Client: The target is the chaperone-modulator protein CbpM from Legionella: MDKNVSFSYVEVCQKYNLSEELLTEMMEHGLFETRNLKKTQFDYFTLHKIQSAQRLQRDLGINMPGVVLVLELLEELERVRNELSILQRHVDEI

The starting minibinder is: DPELEALKERLLRHVRRSVEEAGRRDGFSPEEKARQEAFLGRKVRELVREAMERRARAAARRA

Backbone model:
């Protein structure tokens, strides 16, 4: 059986202490997309992003558009880090 | 390492420009911009430091 880890809306709100209001705000600012929030099945990557957003908002005291921007830029930096690591390994092997 | 220093400066400029552009669109306060830039600047410097350490380790293995 191909078991994909997913979490229902109810599970996310209850187990991870996430409010409907916060999830709605995240959706409205494009952190994730869904046609119906209350019917959404959240995969691991989306839940991790939601939790990262919650932590950023708490730790930096910034608004949700700022959280989305920071997450986007962090993703860009991770891509650069990965590409650089690959290039440096290739140089080392030559 | 001039290549890694140039990368660092390019990424820092990208962060600054992105925060300013988004701030005009979404209305970040000056304090929010500063916190975003400081946080992201630390991430850029960590990325470049990791790359410099990796290069130093590779050089040490060849010596």
């Amino acid at each position: 059986m191909d078991k994909n880890v997913s979490f229902s809306y109810v599970e996310v709100c209850q187990k991870y202490n996430l409010s409907e209001e916060l999830l709605t705000e995240m959706m409205e600012h494009g952190l994730f997309e869904t046609r119906n929030l209350k019917k959404t099945q959240f995969d691991y990557f989306t839940l991790h992003k939601i939790q990262s957003a919650q932590r950023l908002q708490r730790d930096l005291g910034i608004n949700m558009p700022g959280v989305v921007l920071v997450l986007e830029l962090l993703e860009e930096l991770e891509r650069v880090r990965n590409e650089l690591s690959i290039l440096q390994r290739h140089v080392d092997e030559i | 390492d001039p290549e890694l220093e140039a990368l660092k400066e390019r990424l820092l400029r990208h962060v600054r420009r992105s925060v300013e552009e988004a701030g005009r669109r979404d209305g970040f306060s000056p304090e929010e911009k500063a916190r975003q830039e400081a946080f992201l600047g630390r991430k850029v410097r960590e990325l470049v430091r990791e790359a410099m350490e990796r290069r130093a380790r590779a050089a040490a293995r060849r010596a």

Consultant: All the structures and binding outcomes we discuss are computed rather than measured.

Client: Would you expect swapping L to D at position 11 to loosen this binder's hold on the target?

Consultant: Yes, the predicted hold loosens sharply. L11, in the binder's first helix, rests against the target's L77 and V80, and with D the model finds no reliable way to dock. A negative charge on so short a side chain probably sits badly against that greasy patch. The starting design remains the parent sequence, our best so far.

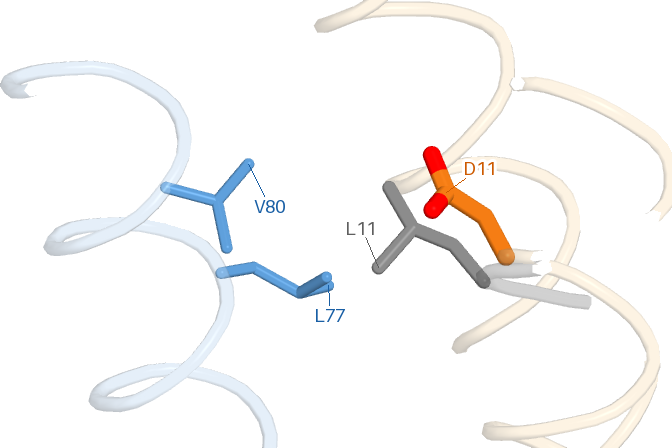
L to D at position 11, overlaid on the earlier pose, with the old side chain gray, the new one orange and target L77 and V80 blue. Each close-up shows one of several predicted models, with close polar atoms joined by dashes; the text follows the consensus of the predictions, so the two can differ.

Client: What do V to L at position 19 and E to D at position 50 together do to affinity?

Consultant: They lower predicted affinity greatly, leaving no trustworthy complex. Binder V19 touches target L69, while E50, in the second helix, forms a salt bridge with target R81. Leucine may crowd the first site, or the shorter aspartate may fall short of the arginine; the pair doesn't tell us which.

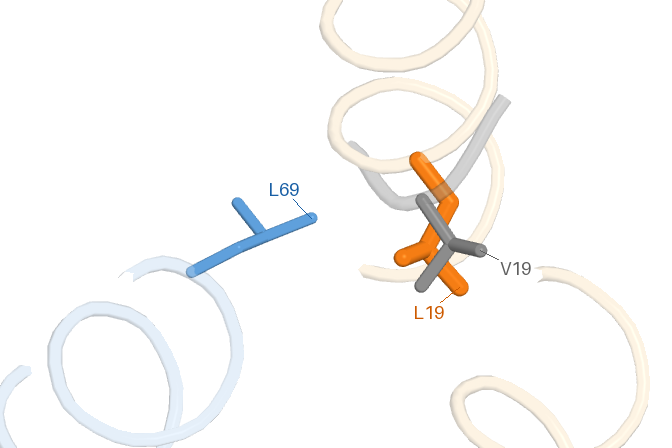
V to L at position 19, with target L69.

Client: I'm thinking about F to S at position 39 with L to R at position 47. Worth it?

Consultant: Probably not; binding is predicted to fall steeply. Binder F39 nestles among the target's L56, L60, V70 and L74, and binder L47 meets its L77, V80 and R81. The mutant has no convincing pose. Serine gives up a large hydrophobic surface and arginine brings positive charge near target R81, so either could be responsible.

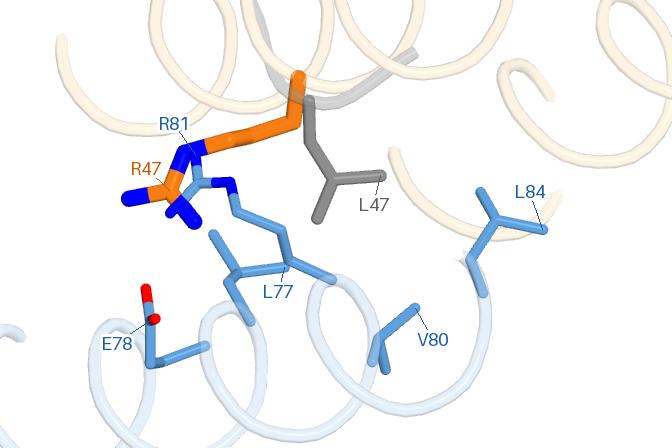
L to R at position 47, overlaid on the earlier pose, with target L77, V80 and R81 among the residues drawn.

Client: Is it correct to say that the mutant with H to W at position 14 outperforms the parent sequence in binding?

Consultant: No, it is predicted to underperform. Binder H14 hydrogen-bonds to target E76. Tryptophan instead lies against the target's L73, E76 and L77, while binder L11 loses touch with target V80 and binder R54 stops packing against target Q88. The added bulk apparently doesn't repay the lost bond and packing.

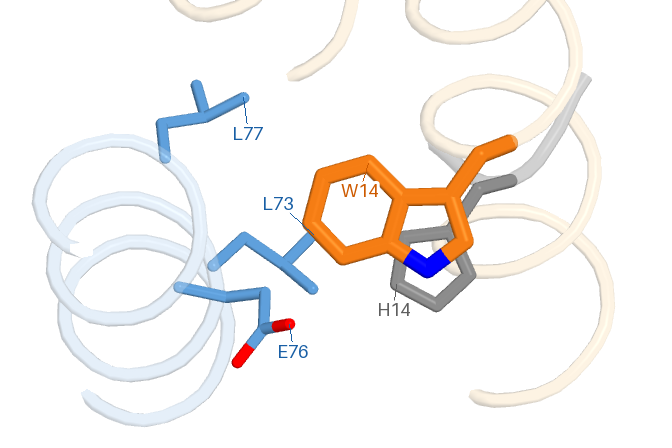
H to W at position 14, with target L73, E76 and L77.

Client: My colleague thinks the mutant with K to R at position 43 binds more poorly than the parent sequence. Is that true?

Consultant: The prediction sides with your colleague, by a wide margin. Binder K43 leans on target L74, and with arginine no dependable pose emerges. The charge is unchanged, so I suspect the broad, flat end of arginine fits less well than slender lysine.

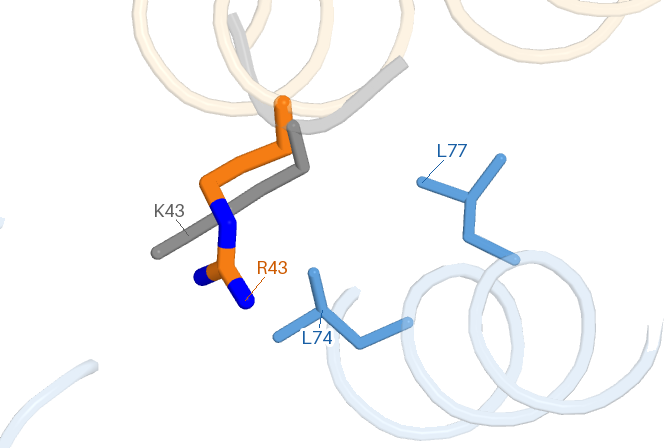
K to R at position 43, with target L74 and L77.

Client: Swapping F to L at position 28 would impair recognition of the target. True?

Consultant: True, predicted recognition suffers badly. F28, in the loop between the binder's helices, covers the target's P65, G66 and L69. With leucine, the binder's placement becomes uncertain. An aromatic ring can lie flat over proline and glycine, which a smaller, branched side chain probably cannot match.

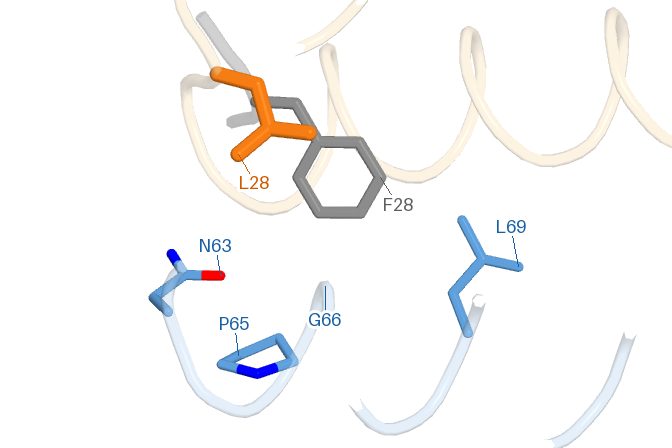
F to L at position 28, with target N63, P65, G66 and L69.

Client: Would you expect L to F at position 7, together with R to K at position 62, to loosen the hold?

Consultant: Yes, it loosens in the prediction. Binder position 7 trades contact with target L84 for V80. At the binder's tail, R62 only grazes target V91, whereas K62 touches target D92 and hydrogen-bonds to its backbone. Binder H14 also gains packing against target E76. These new contacts don't explain the decline, and I can't assign it to either swap.

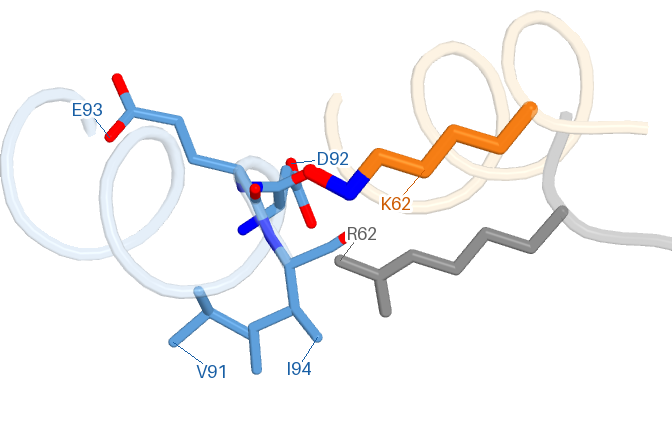
R to K at position 62, with target V91, D92, E93 and I94.

Client: What do L to F at position 40 and L to I at position 47 do to affinity?

Consultant: Predicted affinity drops heavily, with no credible docking. Binder L40 fits against the target's V70, L73 and L74, and binder L47 against its L77, V80 and R81. Both replacements are hydrophobic, which suggests that shape matters at one or both sites.

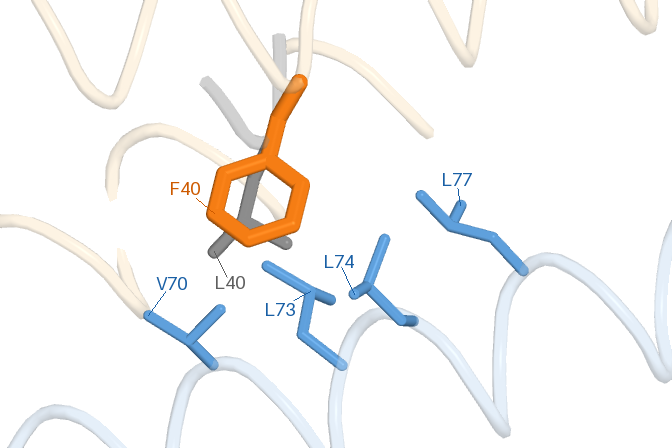
L to F at position 40, with target V70, L73, L74 and L77.

Client: How about L to I at position 40 on its own? Worth it?

Consultant: Probably not; weaker binding is expected. Isoleucine reaches the same target residues, V70, L73 and L74, so the contacts offer no explanation. Branching next to the backbone may suit the helix, or this surface, less well than leucine's shape.

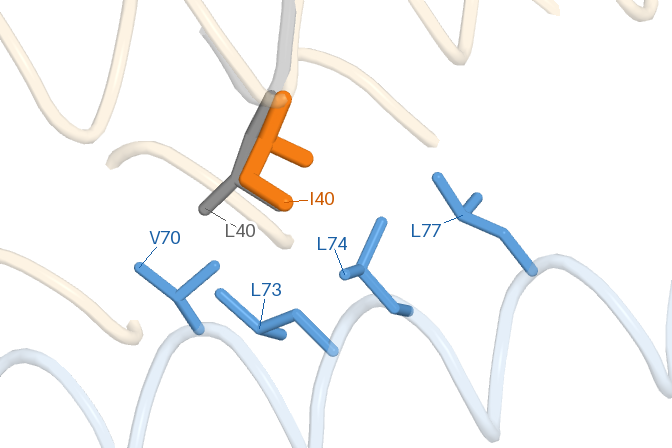
L to I at position 40, with target V70, L73, L74 and L77.

Client: Is it correct that the mutant with L to Q at position 11 and E to R at position 31 outperforms the parent sequence?

Consultant: Correct, it is predicted to bind better, and it becomes the parent sequence. Binder Q11 keeps target L77 but lets go of V80, which binder L7 picks up. Position 31, in the binder's second helix, has no lasting target contact before or after. Hydrogen bonds disappear between binder R35 and the backbone of target G61, and between binder A51 and R54 and target Q88.

These contacts don't account for the gain, and neither swap can take the credit alone. Still, position 11 accommodates a polar residue here, perhaps because glutamine is uncharged and longer than aspartate.

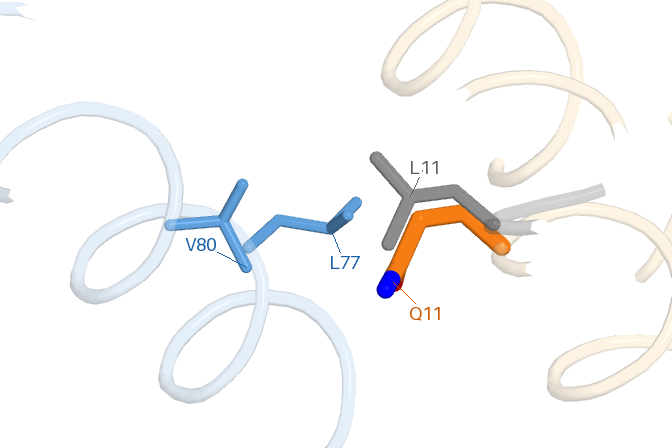
L to Q at position 11, with target L77 and V80.

Client: Is my colleague right that R to N at position 54 gives poorer binding than this parent sequence?

Consultant: No, predicted binding is comparable. R54, late in the binder's second helix, rests on target Q88, which the shorter asparagine hardly reaches. That contact seems to contribute little, and the parent sequence keeps R54.

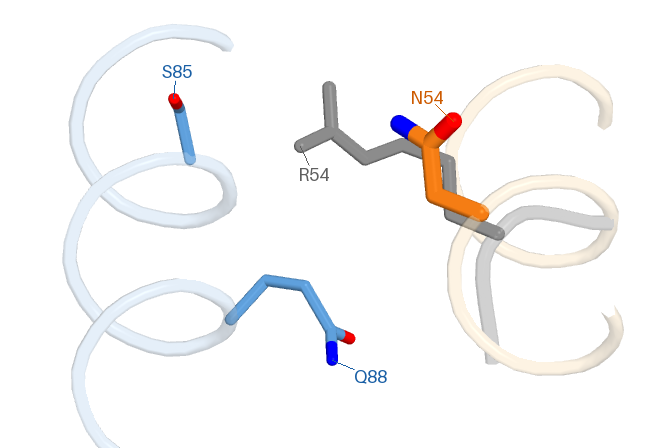
R to N at position 54, with target S85 and Q88.

Client: Swapping K to F at position 43 would impair recognition. True?

Consultant: True, and severely so in the model, which cannot settle on a pose. Phenylalanine might seem a natural partner for target L74, which lysine touches, yet it fares as poorly as arginine. Both have broad, flat ends, so this site may need a slim, flexible chain.

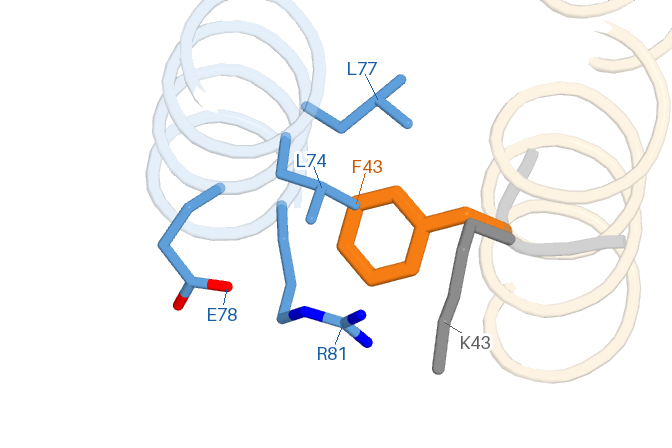
K to F at position 43, overlaid on the earlier pose, with target L74, L77, E78 and R81.

Client: Would you expect Q to M at position 36 to loosen the hold?

Consultant: No, it tightens the predicted hold. Q36, in the binder's second helix, touches the target's I62 and V70; methionine keeps both and also reaches G66. Replacing a polar amide with a flexible hydrophobic chain likely suits this nonpolar patch. This mutant is now the parent sequence.

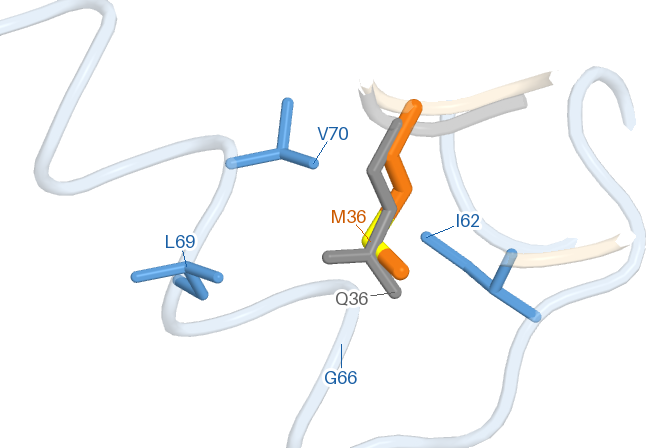
Q to M at position 36, with target I62, G66, L69 and V70.

Client: What does A to K at position 58 do to affinity?

Consultant: Nothing meaningful; computed affinity holds steady. Binder A58 just brushes the target's Q88 and D92, while lysine lies against both and forms a salt bridge with D92. At the interface's edge, that pairing may gain little over contact with water. The swap isn't kept.

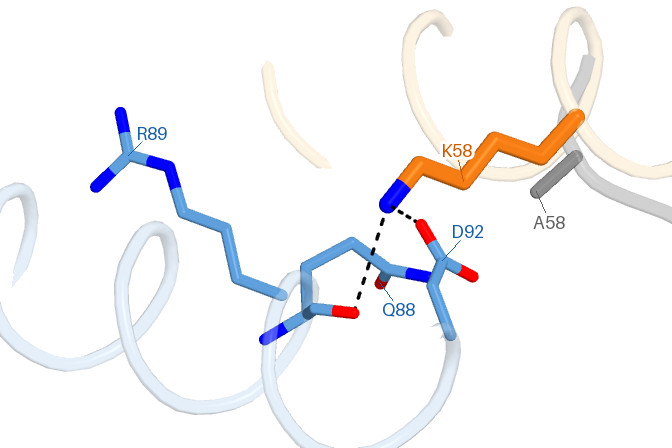
A to K at position 58, with target Q88, R89 and D92.

Client: I'm considering L to M at position 47. Worth it?

Consultant: Not for binding; no real change is expected. Methionine retains leucine's contacts with the target's L77, V80 and R81 and adds L84, but binder Q11 loses target L77. The gain and loss may cancel, and L47 stays.

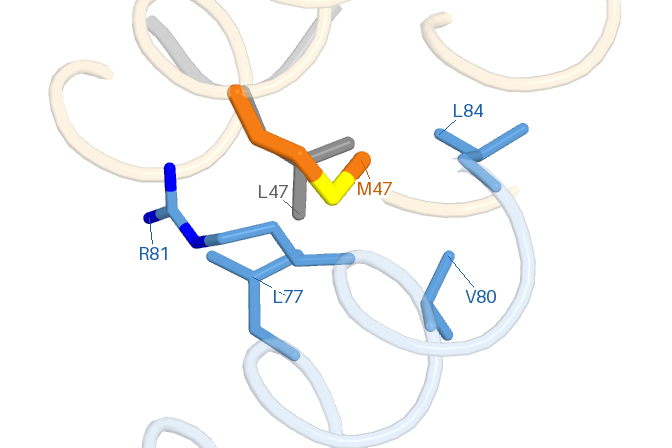
L to M at position 47, with target L77, V80, R81 and L84.

Client: Would it be correct to say that E to R at position 20 outperforms the parent sequence?

Consultant: No, predicted performance is on par. Neither side chain at this spot in the binder's first helix makes sustained contact with the target, which probably explains why reversing the charge matters so little. E20 stays.

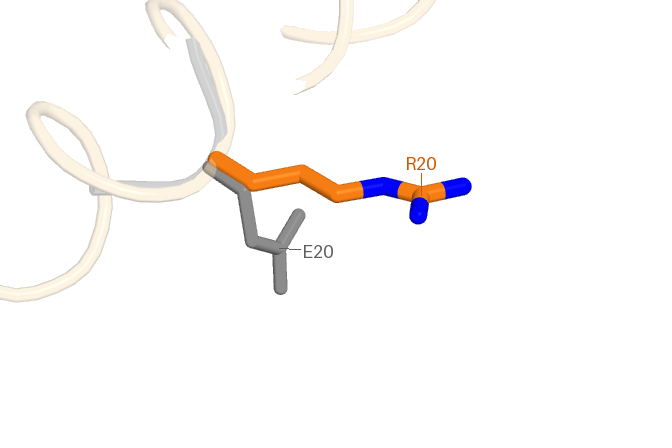
E to R at position 20, with no target residue close enough to be drawn.

Client: Which design comes out best, then?

Consultant: The one carrying L to Q at position 11, E to R at position 31 and Q to M at position 36. It has a confidently modelled interface and is predicted to bind far better than the start: DPELEALKERQLRHVRRSVEEAGRRDGFSPREKARMEAFLGRKVRELVREAMERRARAAARRA

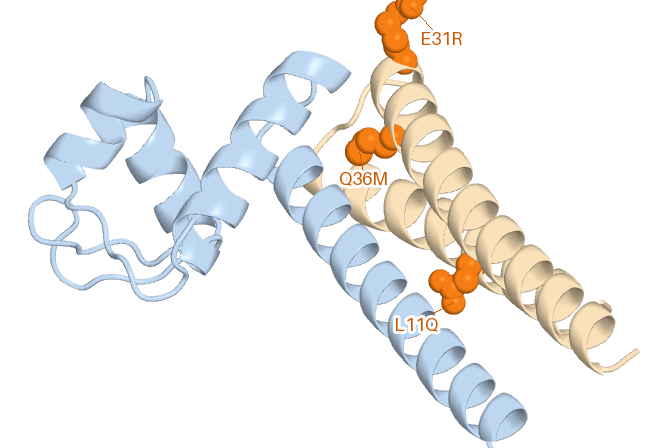
The final complex, target pale blue and binder pale orange, with side chains that differ from the start as orange spheres.

Client: What does this target want from a binder?

Consultant: The predictions favor closely fitted hydrophobic side chains along the target's surface from L56 to L84. On the binder, that means an aromatic F28 over target P65 and G66, methionine at 36 against target I62 and V70, leucine at 40 and slender lysine at 43 against target L74, and leucine or methionine at 47. Binder H14 supplies a hydrogen bond to target E76. Binder L7, V19, F39 and the E50 salt bridge to target R81 also look worth keeping, though each changes only in a paired swap.

The predictions favor Q11 and R31 as a pair, and give no reward for the swaps at binder positions 20, 54 and 58. They argue against aspartate at 11, tryptophan at 14, leucine at 28, isoleucine at 40, and arginine or phenylalanine at 43. Even a conservative swap can be costly in the modelled core, and extra contacts alone don't ensure better predicted binding.